The starting design is an antibody Fv modeled against a lectin from Trametes cubensis, with its heavy chain on one side of the site and its light chain on the other.

Starting design: VH: EVQLVQSGAEVKKPGASVKVSCKASGYTRTDGFFYWVRQAPGQGLEWIGEIDQAGGKANFNEKFKSRATLTVDTSTSTAYLELSSLRSEDTAVYYCARRAYLDYWGQGTLVTVSS VL: DIQMTQSPSSLSASVGDRVTITCKASQNINGLLAWFQQKPGKAPKGLIRSFNGLESGVPSRFSGSGSGTDFTLTISSLQPEDFATYYCQQEYSYPWTFGQGTKVEIK

Target: MSGRFVVVNNSSAPVYAFVSKYSYAQGSDAWYSIPAGAADVWARDNWELIAFTIGDDNRAGVYVKVNKTVIYNSISDLVIVN

This is the structural model for those sequences.
């Protein structure tokens, strides 16, 4: 089974997400908008940094083992689940 | 606007192979998964597998792993599902999807397997 | 594999009724559940993600709830365009699995 991260925007507004690509050089580490209630998936092979922004100083991030789901509830409420 | 357009319906005999295409447009990421799901007549949805556009990293439902091949042509943003050794129970509508693996769906491709 | 069991398999209701569809996972899926609507001859359409996150453009009469293994899709006031089959799907672990579907018929 290939490795991946799922990032879920469980908020009422768009959020930009970044997933580092240290473990998977062919991946993208651009910022991508995730609409409210939407999710996206990144192919990765190992631990990566995952960051979120809604603009300016409103940023948060986590260092996450591959094959986890990261749920964005707000800039102060990130949840990592299996 | 993201659009996924699939190839046309196919009629195949048992033992043959089928190759379904899924062309994405309007999607701004240079990576991410294409997903494949099927639905037999009168039945529910079944996940076949997924493939990453950038590096071709794939995951399969074990049920299909020995017969399914997933590929991507990155220059055309087109994903392909090839299913070999077809049987009558493979008769289904085959869907592709993108972004959060199921957010955007193609229109479906009916594959009919009959003798 | 995580099994997803929906109930009921079908129901009939009138316009304006409150409709409730349930989905039970064979193990805890940490709220990683989606709901889809499918009309005859069309591809599925996403309604809800992460059990209660309403997708963009989905009418507010749709809502999701639940925890652990038990999840619910509610349509607060059924409309004629809500005639469809509804599926749940777990997004917790491979392979991704769907419920068997619930057909909603309008009287």
């Amino acid at each position: 089974m290939s490795g991946r991260f799922v990032v879920v925007n469980n908020s009422s507004a768009p959020v930009y997400a970044f997933v580092s690509k240290y473990s998977y050089a062919q991946g993208s580490d651009a910022w991508y908008s995730i609409p409210a209630g939407a999710a996206d998936v990144w192919a990765r092979d190992n631990w990566e940094l995952i960051a979120f922004t809604i603009g300016d100083d409103n940023r948060a991030g986590v260092y996450v083992k591959v094959n986890k789901t990261v749920i964005y509830n707000s800039i102060s409420d990130l949840v990592i689940v299996n | 606007e993201v659009q996924l357009v699939q190839s046309g319906a196919e009629v195949k005999k048992p033992g043959a192979s089928v190759k379904v295409s899924c062309k994405a447009s309007g999607y701004t990421r240079t990576d991410g998964f294409f997903y494949w799901v099927r639905q037999a007549p009168g039945q529910g949805l079944e996940w076949i597998g997924e493939i990453d556009q950038a590096g071709g990293k794939a995951n399969f439902n074990e049920k299909f792993k020995s017969r399914a091949t997933l590929t991507v042509d990155t220059s055309t943003s087109t994903a392909y599902l090839e299913l070999s050794s077809l049987r009558s129970e493979d008769t289904a509508v085959y869907y592709c999807a993108r972004r959060a693996y199921l957010d955007y769906w193609g229109q479906g491709t009916l594959v009919t397997v009959s003798s | 594999d995580i099994q997803m069991t929906q109930s009921p398999s079908s129901l009939s209701a009138s316009v304006g009724d409150r409709v409730t569809i349930t989905c039970k996972a064979s193990q805890n899926i940490n709220g990683l559940l989606a709901w889809f609507q499918q009309k005859p001859g069309k591809a599925p359409k996403g309604l809800i993600r992460s059990f209660n996150g309403l997708e963009s453009g989905v009418p507010s009469r749709f809502s999701g709830s639940g925890s652990g293994t038990d999840f619910t899709l509610t349509i607060s006031s059924l409309q004629p365009e809500d005639f469809a089959t509804y599926y749940c799907q777990q997004e917790y672990s491979y392979p991704w699995t769907f419920g068997q579907g619930t057909k909603v018929e309008i009287k």

All structures here are computed, and every effect on binding is a prediction rather than a measurement. H: and L: mark the binder's heavy and light chains, and unprefixed residues are the target's. Numbering is sequential along each chain, not by an antibody scheme.

CDR-H1 lies over the strand around D40 to A43, CDR-H2 meets S2, Y24 and D45, and the light chain touches T69, V81 and both termini.

The first variant combines H:G55D and H:N59D in CDR-H2. The H:G55 backbone hydrogen-bonds to Y24, and H:N59 to the backbone of S2. What the pair does to predicted binding is weaken it. Both aspartates form hydrogen bonds, but H:K57 loses its salt bridge to D45. Extra negative charge near that acidic residue may be the cost.

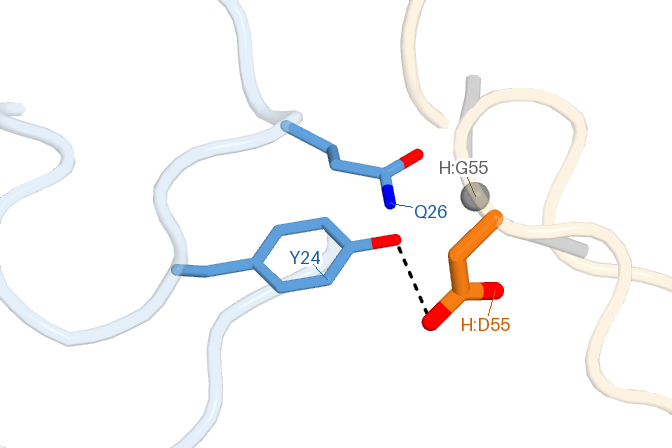
H:G55D beside Y24 and Q26, with the old side chain in gray, the new in orange and target residues in blue. The close-ups each come from a single predicted structure, whose polar contacts are dashed; only those that persist from model to model count as bonds in the text.

H:F33P replaces a CDR-H1 ring resting on R4, V41 and A43, while L:S50G removes a CDR-L2 serine that grazes V8. Following these changes, the modeled complex is far less stable. No reliable pose emerges. Proline restricts the backbone and lacks an amide hydrogen, so it may distort CDR-H1.

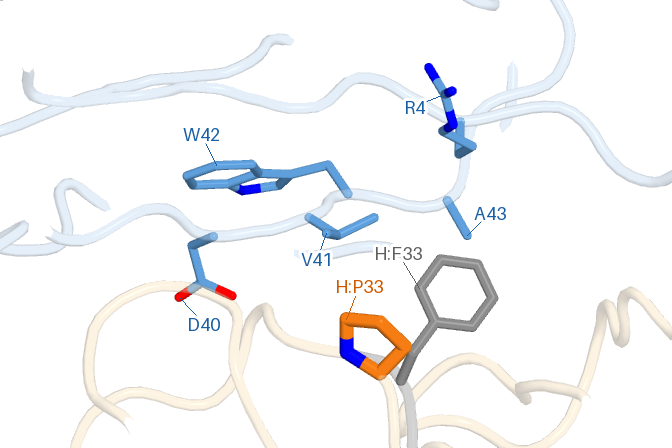
H:F33P laid onto the earlier pose, with R4 and D40 to A43.

H:N59H alters the S2 contact and comes with L:L32V, which shortens a CDR-L1 leucine lying against T69 and V81. The variant shows reduced predicted binding. Its placement is uncertain, so contacts cannot say which change is responsible.

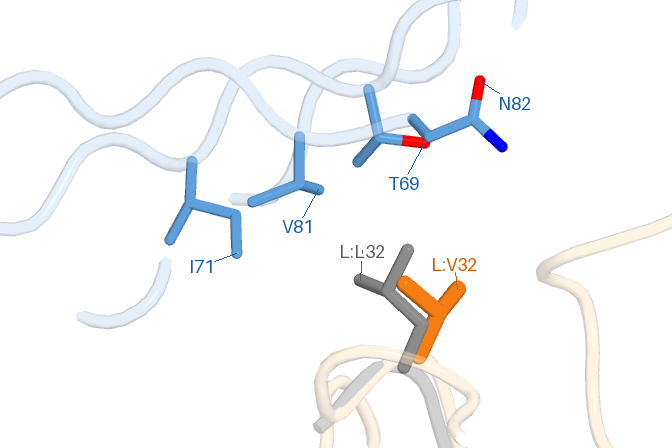
L:L32V laid onto the earlier pose, with T69, I71, V81 and N82.

H:R29K changes a CDR-H1 arginine that lies along Y32 and W42, pairs with D40 and hydrogen-bonds to the V41 backbone. It comes with H:A58T, at a CDR-H2 position with no lasting contact. The binder likely ranks alongside the working design, which stays. Lysine reproduces the arginine's contacts and threonine only brushes S2, suggesting that either long, positive side chain serves at H:29.

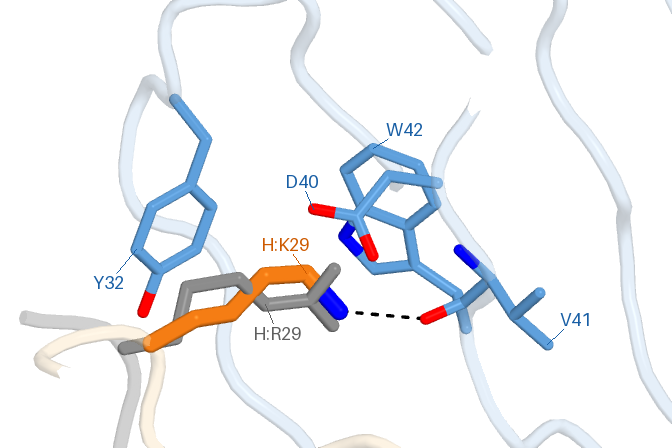
H:R29K with Y32, D40, V41 and W42.

L:L32I reshapes the leucine on T69 and V81, and L:N52G trims a CDR-L2 residue with no regular target contact. The predicted effect is to weaken binding greatly. The pose is unresolved. Isoleucine, like valine, branches next to the backbone and may fit L:32 poorly, although neither is tested alone.

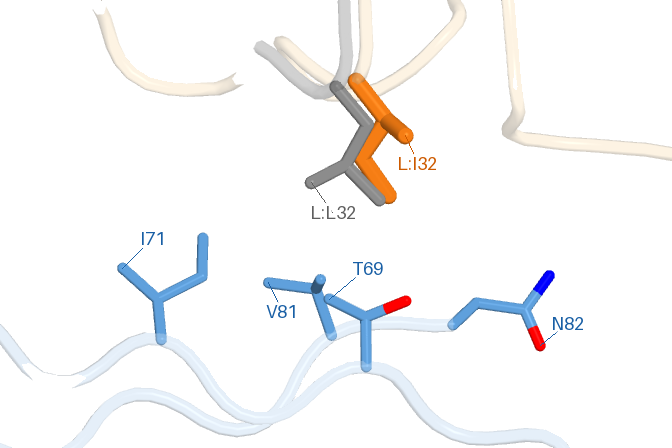
L:L32I laid onto the earlier pose, with T69, I71, V81 and N82.

H:T30N replaces a CDR-H1 threonine that skims S28 and Y32, and L:G31I adds a side chain where CDR-L1 makes no steady contact. Following these changes, the complex is predicted to be more stable, and this becomes the working design. H:N30 hydrogen-bonds to the Q26 backbone, L:I31 settles against N10 and I71, and H:D31 gains a backbone hydrogen bond with A43. Both changes put a little-used position to work, so either could account for the gain.

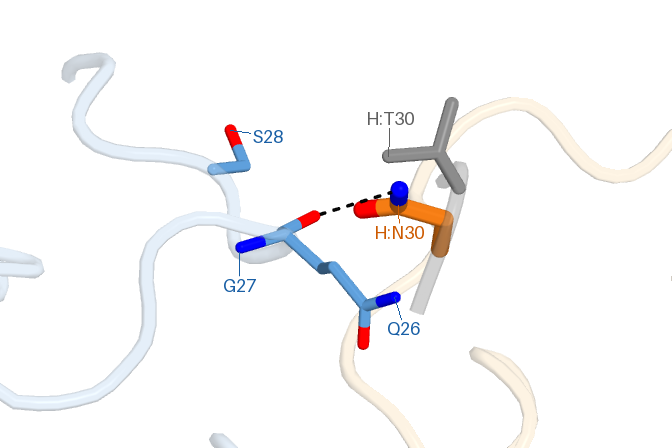
H:T30N with Q26, G27 and S28, the old binder laid onto the new pose.

H:N30E and H:D31E alter the Q26 partner and its neighbor, which touches G27, bonds to the S28 and A43 backbones and pairs with R44. The variant shows essentially unchanged predicted binding and is not kept. H:E30 loses the Q26 bond, while H:E31 retains the salt bridge and extends to Y32 and W42. The loss and gain may cancel.

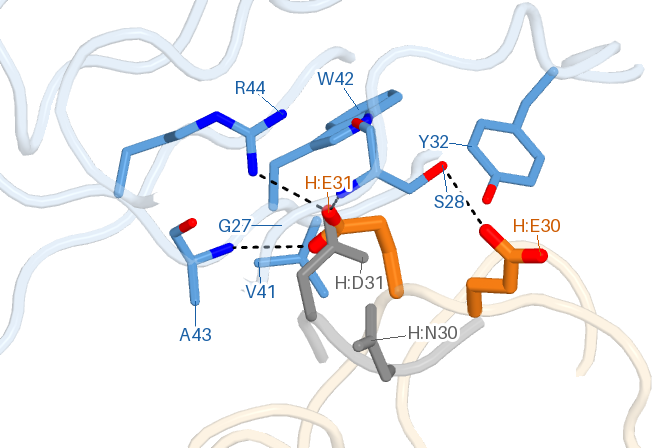
H:N30E and H:D31E with G27, S28, Y32 and V41 to R44.

H:Y101F removes the hydroxyl from a CDR-H3 tyrosine that rests on P35 and bonds backbone to backbone with A39. L:S50G accompanies it, removing light contacts with V8, G37 and A39. The binder likely ranks above the working design, and both changes are carried forward. H:F101 keeps the backbone bond and lies on A38 and A39, and framework residue L:R49 now reaches A38. Shedding hydroxyls may allow a closer fit to this alanine patch. The result also points to proline as the likelier problem in the earlier L:S50G variant.

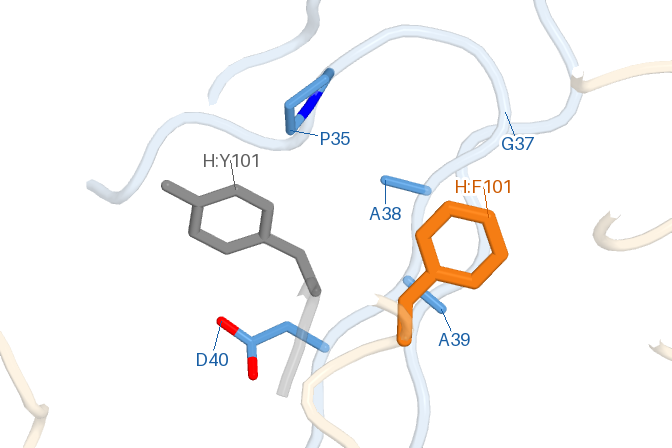
H:Y101F with P35 and G37 to D40.

H:Y35M in CDR-H1 and L:S93G in CDR-L3 replace residues in marginal contact with V41 and N82, respectively. The pair is predicted to weaken binding sharply. Neither new residue holds a target contact, and L:W96 leaves R4. These small losses hardly explain the drop; the original residues may instead support the shape of the binding loops.

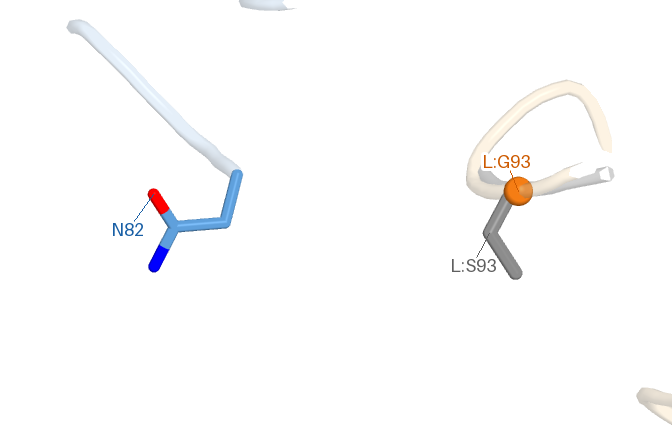
L:S93G beside N82.

H:R29K returns, again replacing the arginine on Y32, D40 and W42, now with L:Y94H at a CDR-L3 tyrosine that brushes S2 and R4. The modeled complex is about equally stable, and the working design stands. The pose shifts and H:N30 loses its Q26 bond, but lysine still pairs with D40, again suggesting that it can stand in for arginine. L:H94 remains peripheral.

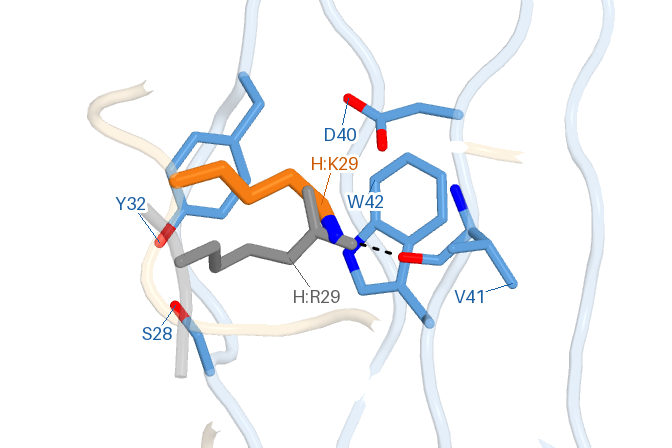
H:R29K with S28, Y32 and D40 to W42.

H:N30L replaces the asparagine bonded to Q26, and L:N52D puts a charge on a residue just touching N10. The variant shows reduced predicted binding. H:L30 finds no stable contact, while L:D52 still only grazes N10. The glutamate variant lost the Q26 bond without a net penalty, so a nonpolar residue by this polar loop, or the new light-chain charge, may also matter.

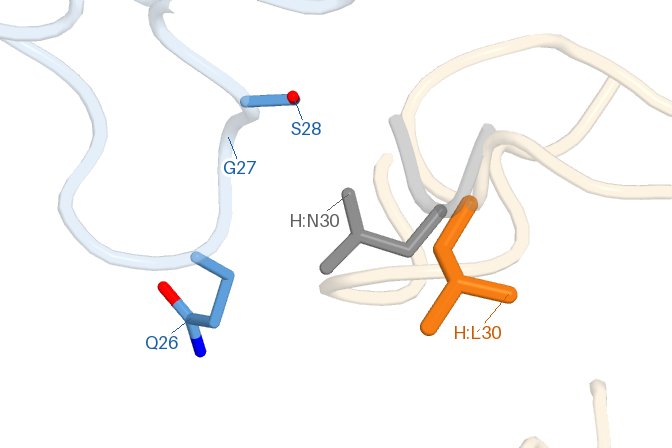
H:N30L with Q26, G27 and S28.

H:F33Q replaces the ring on S2, R4, V41 and A43, and L:R49M removes the charge from the residue on A38 and A39. The binder likely ranks alongside the working design, which is retained. H:Q33 touches only R4, while methionine preserves both alanine contacts, as a long nonpolar chain can. New bonds from H:Y27 to D40, H:K57 to D45 and H:R99 to A39 may offset the missing ring.

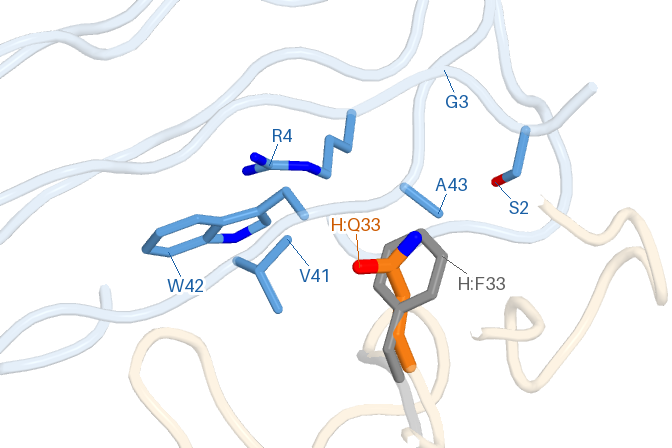
H:F33Q with S2 to R4 and V41 to A43.

H:R29Y replaces the D40 partner, and H:E50W puts a bulky ring at a CDR-H2 position without a steady target contact. What this does to predicted binding is weaken it severely. No dependable pose is found. Tyrosine cannot form the salt bridge that arginine and lysine make, and tryptophan may crowd the loops; either is a plausible cause.

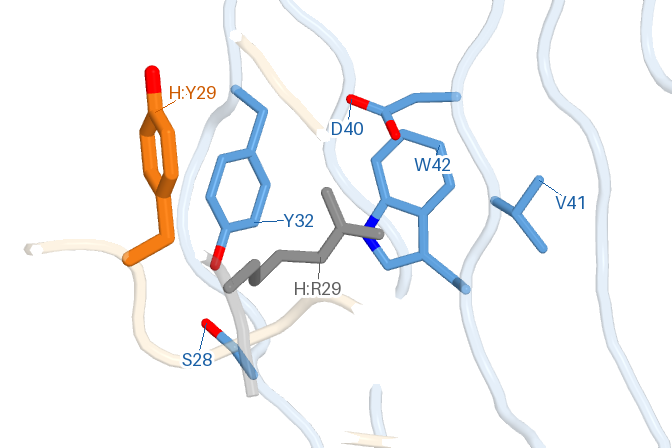
H:R29Y laid onto the earlier pose, with S28, Y32 and D40 to W42.

H:D52R reverses the charge of a CDR-H2 residue that bonds to Y24 and touches A43, while H:A54G trims an alanine grazing Y24 and Q26. Following these changes, the modeled complex is more stable, and it becomes the working design. H:R52 forms a salt bridge with D45, hydrogen-bonds to S2 and the backbones of G3 and R44, and lies against Y24 and A43. H:K57 also pairs with D45. Complementary charge probably helps, though the glycine may contribute by making room.

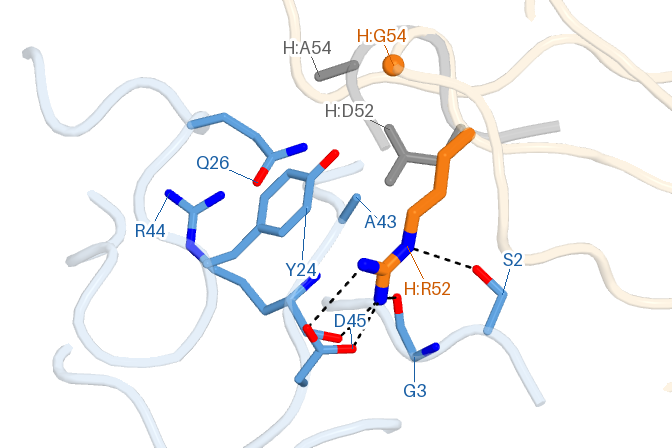
H:D52R and H:A54G with S2, G3, Y24, Q26 and A43 to D45.

H:A100I enlarges a CDR-H3 alanine sitting on A39 and D40, and L:N30I replaces a CDR-L1 asparagine at the edge of I71 and V81. The variant shows reduced predicted binding and is dropped. H:I100 loses A39, L:I30 only brushes I71, and L:W96 leaves R4. Isoleucine may be too bulky where CDR-H3 runs close to the target strand.

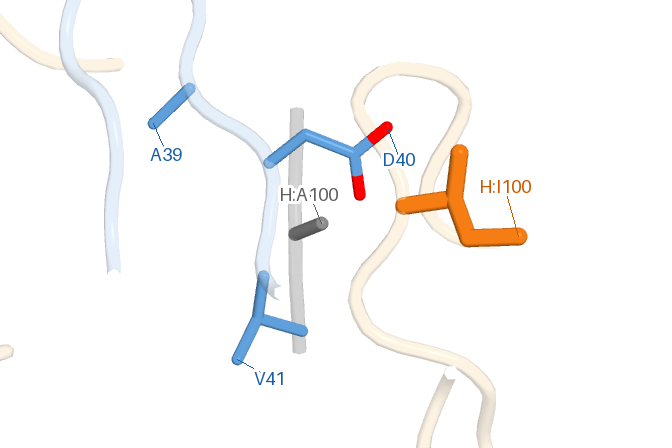
H:A100I with A39, D40 and V41.

The best design overall carries H:T30N, H:D52R, H:A54G, H:Y101F, L:G31I and L:S50G. It is predicted to bind far better than the start, with a confidently modeled interface.

Final design: VH: EVQLVQSGAEVKKPGASVKVSCKASGYTRNDGFFYWVRQAPGQGLEWIGEIRQGGGKANFNEKFKSRATLTVDTSTSTAYLELSSLRSEDTAVYYCARRAFLDYWGQGTLVTVSS VL: DIQMTQSPSSLSASVGDRVTITCKASQNINILLAWFQQKPGKAPKGLIRGFNGLESGVPSRFSGSGSGTDFTLTISSLQPEDFATYYCQQEYSYPWTFGQGTKVEIK

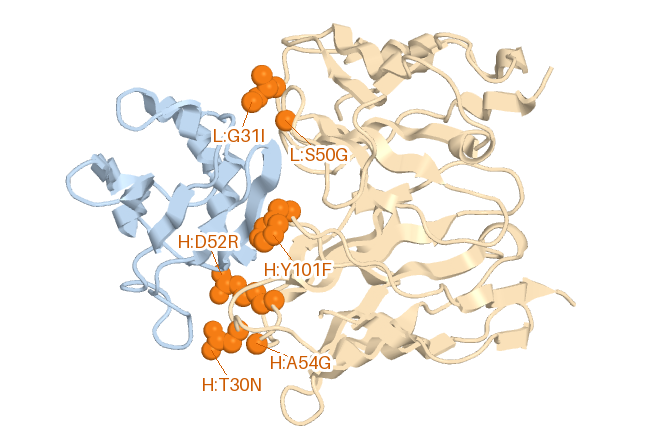
The final complex, with the target pale blue, the binder pale orange and side chains that differ from the start as orange spheres.

The predictions favor matching this target's charges: arginine or lysine at H:29, with H:R98, for D40; H:R52 and H:K57 for D45; and an acid at H:31 for R44. Polar residues suit the edges, with H:N30 by the Q26 loop and H:N59 at S2. Nonpolar contacts come from a small H:A100 and an aromatic H:F101 along the A39 strand, a long side chain at L:49 over A38 and A39, L:I31 at N10 and I71, and L:L32 at T69. H:F33 covers R4, V41 and A43, although glutamine appears tolerable there.

The predictions disfavor added acids in CDR-H2, proline at H:33, valine or isoleucine at L:32, and extra bulk at H:50 or H:100. They also favor keeping the charge at H:29 and leaving H:Y35 and L:S93 alone. Every variant pairs changes, so these preferences for individual positions remain inferences.